The target is the bacterial ribosomal silencing factor RsfS.

Target sequence: MSKADLLKAATSLKDLIVTTLDDNKAENIEVLDLKENDYIADFMVIASGRSSRQVVALADKLIEKINQEGIKSVRKEGFQTGDWVVLDAGDVIVHIFKPEVREFYNIEKMWGDFAQMSASSQQTVTP

Starting binder: MKSKELQKKFEKNLKKLEKKYEEAIKALEDLPDDDDDDYYYSIKSRQEPMKYLIKKAKKVLDKLKNE

Computed backbone of the complex, before any changes:
């Protein structure tokens, strides 16, 4: 696959994940564009569920949708507890939190600063 | 040059995250054995995604140091 084809696939996966989260009432969906640095994933998506039960339900729905797109190898952590679930789908990494856990750890500052500074070095401004 | 600034900021944020991880471990060690199941499980449940995130972040930092 060409580099452009790989980026299209990553963007389509990110859009699927965002749409799925939104349709299932996830809150405060944030997308971090990491594609310019090549260190981890092309995108990181961060969202909240109202409860541990909703966090797990969102994660289950995401795995279902990602599998339907032919991506069978999704690494997951924290699934059984539901305070914080991470799904690693390769090109996109998803974090789903209870709101108080999200606020406490504030991982979007770390990765947001990283995304912004990486993009600025290439003179790209995130819309 | 901006890579060095990026590295320093990322490392600072990673150290803050590692400090929270260490504080959570210490809080679990200090809990009475029999009292606060909800608090215990709330803190403990975060261990695996935290380990994952720190591992990934350390790989990123290592790459930044090698640029």
């Amino acid at each position: 696959m060409s580099k452009a084809d790989l980026l299209k696939a990553a963007t389509s996966l990110k859009d699927l994940i965002v749409t799925t989260l939104d349709d299932n009432k996830a809150e405060n969906i944030e997308v971090l564009d990491l594609k310019e640095n090549d260190y981890i994933a092309d995108f990181m998506v961060i969202a909240s569920g109202r409860s541990s039960r909703q966090v797990v339900a969102l994660a289950d729905k995401l795995i279902e949708k990602i599998n339907q797109e032919g991506i069978k190898s999704v690494r997951k952590e924290g699934f059984q507890t539901g305070d914080w679930v991470v799904l690693d789908a390769g090109d996109v990494i998803v974090h789903i939190f209870k709101p108080e856990v999200r606020e406490f750890y504030n991982i979007e500052k770390m990765w947001g600063d990283f995304a912004q500074m990486s993009a600025s070095s290439q003179q790209t401004v995130t819309p | 040059m901006k890579s060095k600034e990026l590295q320093k900021k990322f490392e600072k944020n990673l150290k803050k995250l590692e400090k929270k991880y260490e504080e959570a471990i210490k809080a679990l060690e200090d809990l009475p054995d029999d009292d606060d199941d909800d608090y215990y499980y709330s803190i403990k449940s975060r261990q695996e995604p935290m380990k994952y995130l720190i591992k990934k972040a350390k790989k990123v930092l290592d790459k930044l140091k090698n640029e």

All structures and binding effects here are model predictions, so experiments might tell a different story.

## Candidate 1: L53T

L53T, in the binder's second helix, was predicted to boost binding and became the current lead. Leucine had rested against target W84, I107 and W111, of which the smaller threonine kept only W84. Meanwhile, binder L17, P49 and K56 reached target I107, V86 and W111, respectively. Less bulk here may have let the surrounding residues settle closer.

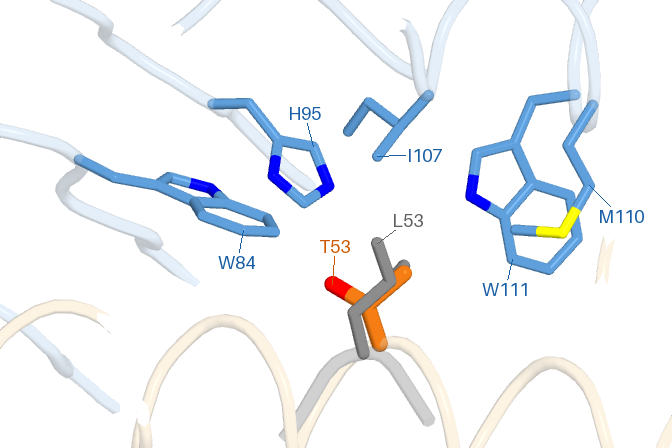
L53T, with the old side chain in gray, the new one in orange, and target residues including W84, I107 and W111 in blue. Only one of the repeated predictions is pictured each time, with dashes for its possible hydrogen bonds; the text follows the consensus of the predictions, so the two can differ.

## Candidate 2: N13I/K20I/A57Y/K63Y

Spanning both helices, N13I/K20I/A57Y/K63Y was expected to hurt binding badly and was dropped. No reliable bound structure emerged. Isoleucine cannot reproduce N13's hydrogen bond to target D113, and tyrosine may be too large for A57's spot against target M110 and W111, but neither explanation was tested separately.

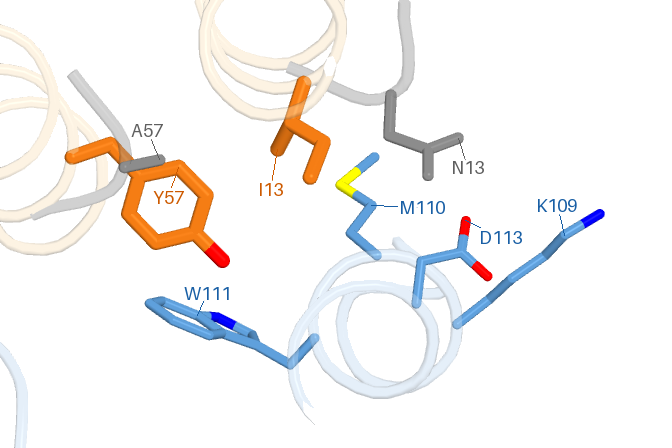
A57Y and N13I near target K109, M110, W111 and D113.

## Candidate 3: P49T/K63R

P49T/K63R, in the second helix, left predicted binding about the same and was not kept. T49 and R63 formed hydrogen bonds to the backbone of target W84 and D38, respectively. However, proline's contacts with target E77 and G78 disappeared, along with some packing elsewhere, perhaps cancelling the gains.

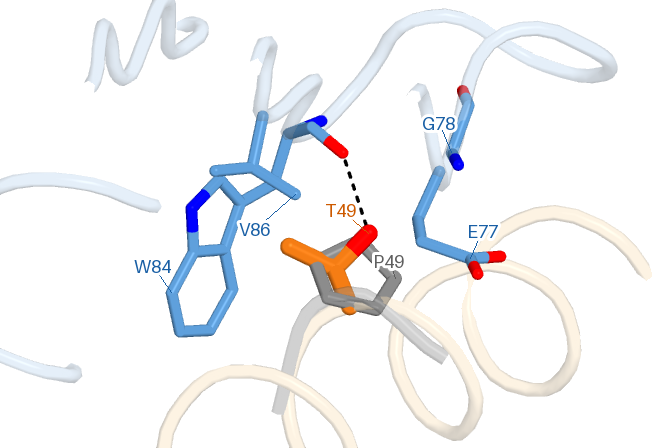
P49T beside target E77, G78, W84 and V86.

## Candidate 4: E5F/Y52W/A57L/K63Q

E5F/Y52W/A57L/K63Q was computed to be strongly unfavorable, so the current lead stood. The binder could not be placed with confidence. In the second helix, tryptophan removed the hydroxyl of Y52, which had hydrogen-bonded to target D88, and position 57 again grew larger. Either might have contributed.

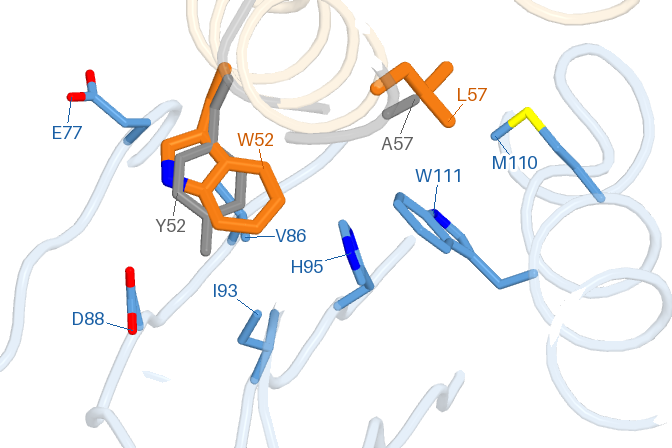
Y52W and A57L with target residues including D88, M110 and W111.

## Candidate 5: R46L/Y52H/A57Q/E67K

R46L/Y52H/A57Q/E67K, in the second helix and tail, was predicted to diminish binding and was discarded. L46 gave up a salt bridge to target D83 and contact with V101 and Y105. H52 still hydrogen-bonded to target D88 but lost R75, while Q57 lost target M110. Position 67 remained free of steady contacts.

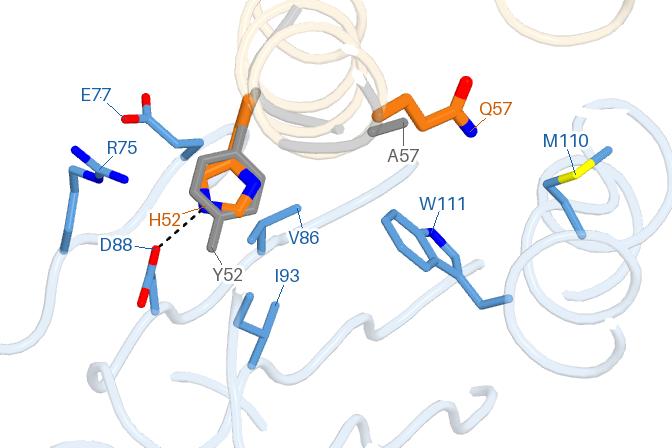
Y52H and A57Q with target residues including R75, D88, M110 and W111.

## Candidate 6: R46Q

With R46Q alone, the design was predicted to bind more tightly and became the current lead. This second-helix edit traded the salt bridge with target D83 for a hydrogen bond to target Y105. A shorter, neutral polar group apparently suited this spot, a reminder that a salt bridge is not automatically the best option.

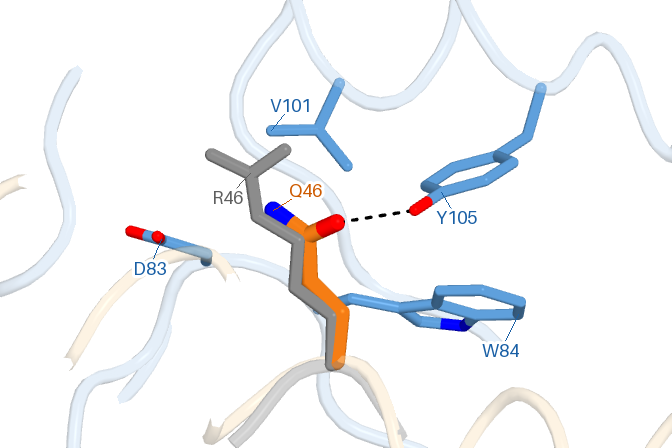
R46Q among target D83, W84, V101 and Y105.

## Candidate 7: N13S

N13S, in the first helix, was predicted to impair binding and was set aside. Serine still touched target M110 but lost asparagine's hydrogen bond to target D113, probably because it is shorter. New contacts elsewhere evidently did not compensate.

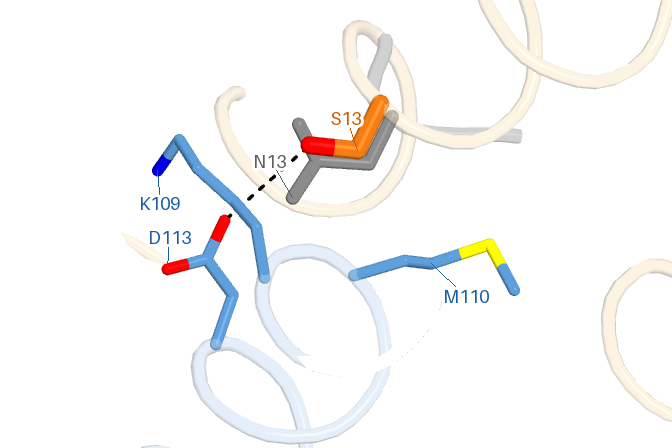
N13S near target K109, M110 and D113.

## Candidate 8: E67Q

At the binder's C-terminus, E67Q was computed to be roughly neutral and was not adopted. Glutamate had no steady partner and glutamine only grazed target Y39, so the charge probably mattered little.

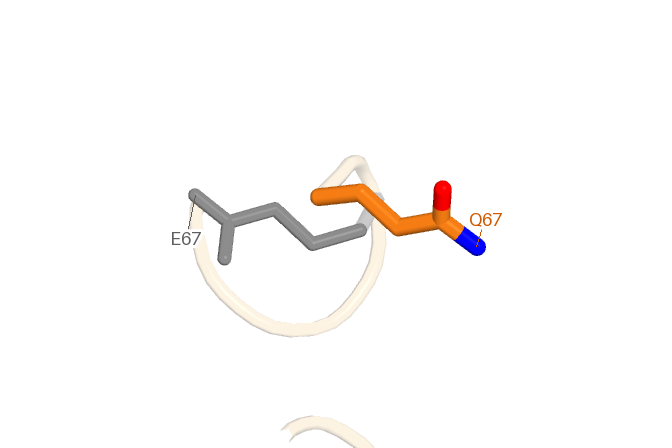
E67Q, with no target residue close enough to show.

## Candidate 9: K20Y/Q46E

The K20Y/Q46E candidate, with an edit in each helix, was predicted to bind more weakly and was dropped. Y20 lay against target F104 and Y105, as lysine had. E46 kept the hydrogen bond to target Y105 but put a negative charge beside target D83. That repulsion is a plausible cause, although binder K9 also lost a salt bridge to target D113.

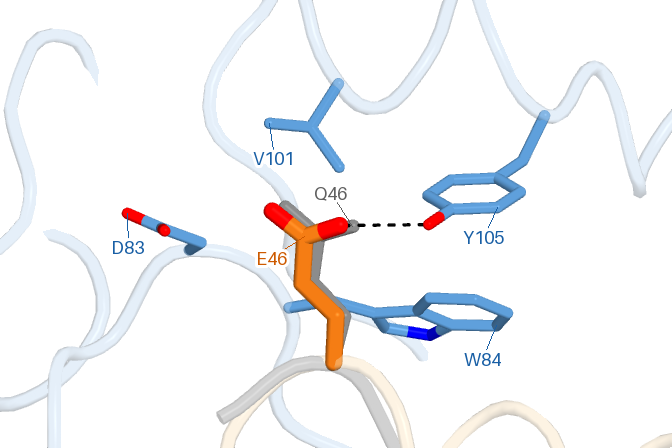
Q46E among target D83, W84, V101 and Y105.

## Candidate 10: N13S/P49S/E67Q

N13S/P49S/E67Q was expected to help, and all three edits entered the current lead. In the second helix, S49 hydrogen-bonded to the backbone of target W84, and binder S45 gained a bond to the backbone of target G78. S13 again lost target D113, and Q67 made no steady contact.

Because N13S alone was unfavorable and E67Q neutral, P49S is the likeliest source of the gain, though the edits may cooperate. Threonine had made the same W84 bond without a net benefit alongside K63R, so serine's smaller size may matter too.

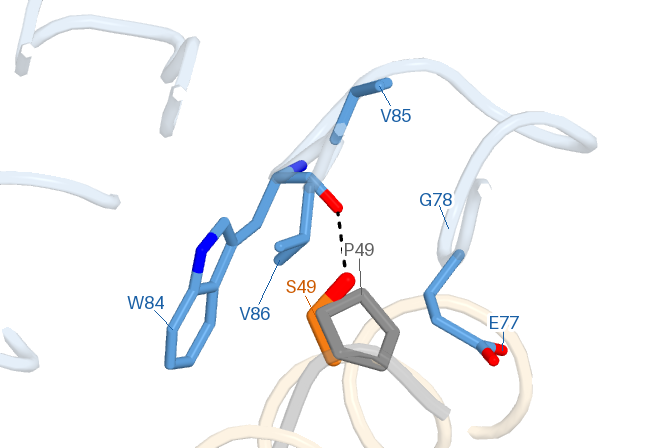
P49S beside target E77, G78, W84, V85 and V86.

## Candidate 11: D33K

D33K made no appreciable difference to predicted binding and was left out. Neither side chain steadily engaged the target from this loop between the helices, which probably explains why reversing the charge was tolerated.

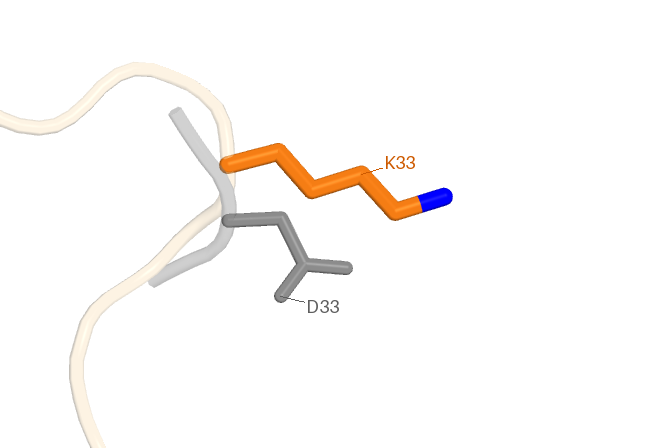
D33K, with no target residue near enough to draw.

## Candidate 12: K9E/Y41N

K9E/Y41N was predicted to improve binding and was carried forward. On the first helix, K9 had only brushed target D113, whereas E9 formed a salt bridge with target K109, despite the negative D113 nearby. On the second, N41 gave up most of tyrosine's contact with target Q80. The new charge pair is an appealing explanation, but neither edit was tried alone.

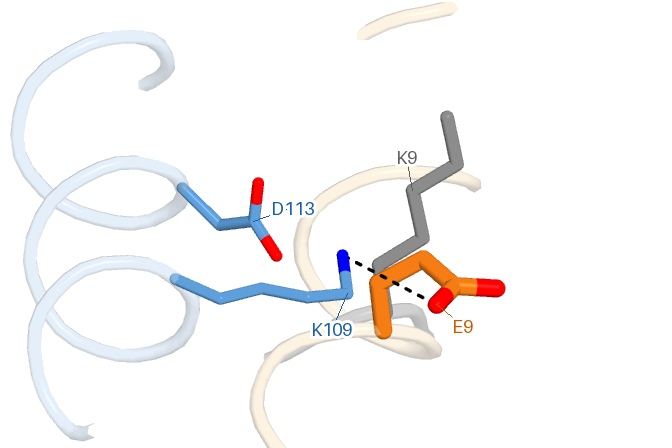
K9E with target K109 and D113.

## Candidate 13: L14F

L14F, in the first helix, was predicted to diminish binding sharply and was rejected. Both side chains only skimmed target M110, and the contact shifts elsewhere do not explain so large a drop. The ring may have disturbed the binder's own packing.

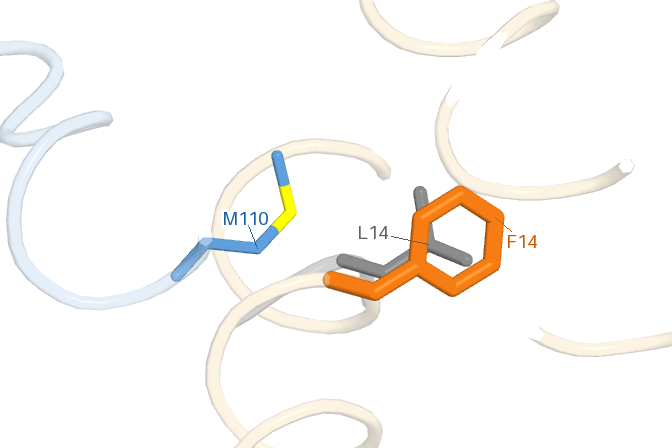
L14F near target M110.

## Candidate 14: F10N/E48K/K59L

F10N/E48K/K59L was expected to hurt severely, leaving the current lead in place. On the first helix, F10 had nestled among target M110, W111, F114 and M117, while the small, polar asparagine touched only D113 and F114. Binder E9 also lost its salt bridge. On the second helix, K48 and L59 scarcely reached the target. Lost hydrophobic packing at position 10 is a likely, though unproven, cause.

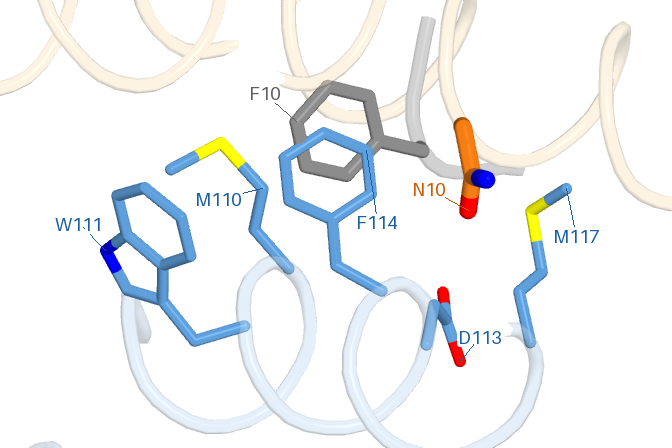
F10N among target M110, W111, D113, F114 and M117.

## Candidate 15: T53L

The reversion T53L was computed to be highly unfavorable, so threonine stayed. Leucine regained target I107 and W111, but contacts shifted over on the first helix, where E9 lost its salt bridge to target K109. As in the first candidate, extra local packing seemed to come at the expense of the overall fit.

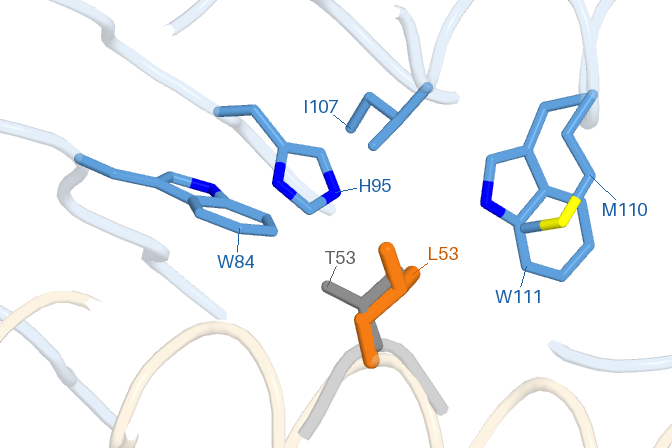
T53L with target residues including W84, I107 and W111.

## Candidate 16: K2S/S3Y/I43L/Q47A

K2S/S3Y/I43L/Q47A was predicted to boost binding and became the current lead. At the start of the first helix, Y3 settled against target M117, which serine had hardly reached, and binder K56 also picked up target I40. S2, L43 and A47 had no steady target contacts. The aromatic ring may extend the hydrophobic interface, while leucine and alanine may stabilize the second helix, but their shares cannot be separated.

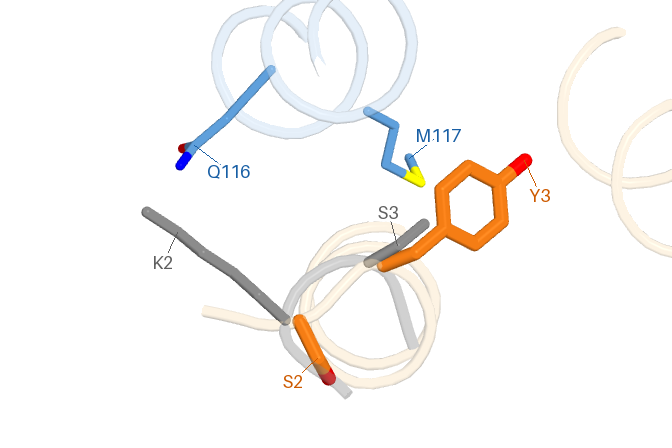
S3Y and K2S near target Q116 and M117.

## What RsfS wants from a binder

Candidate 16 was the best design overall, with a confidently modelled interface and much tighter predicted binding than the start.

Final sequence: MSYKELQKEFEKSLKKLEKKYEEAIKALEDLPDDDDDDYYNSLKSQAESMKYTIKKAKKVLDKLKNQ

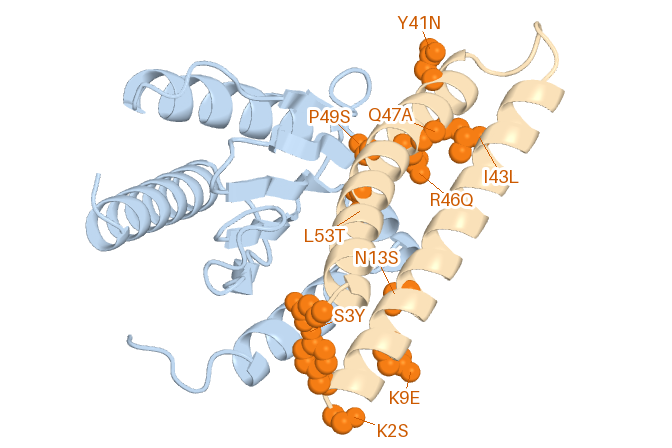
The final complex, with the target in pale blue, the binder in pale orange, and side chains that differ from the start as orange spheres.

The predictions favor hydrophobic cover for the target's helical patch of M110, W111, F114 and M117, supplied by an aromatic residue at binder position 10 with support from Y3, L6, A57, V60 and L64. Nearby, a glutamate at position 9 can pair with target K109.

Around target W84, they favor compact polar residues: serine at 49 to bond to its backbone, and threonine rather than leucine at 53. Neutral glutamine at 46 suits target Y105, while tyrosine at 52 lies across the target's strands and bonds to D88.

They disfavor phenylalanine at 14 and, as a lone edit, serine at 13. With less certainty, since these edits came in groups, they also argue against a small polar residue at 10, a negative charge at 46, replacing Y52 and enlarging A57.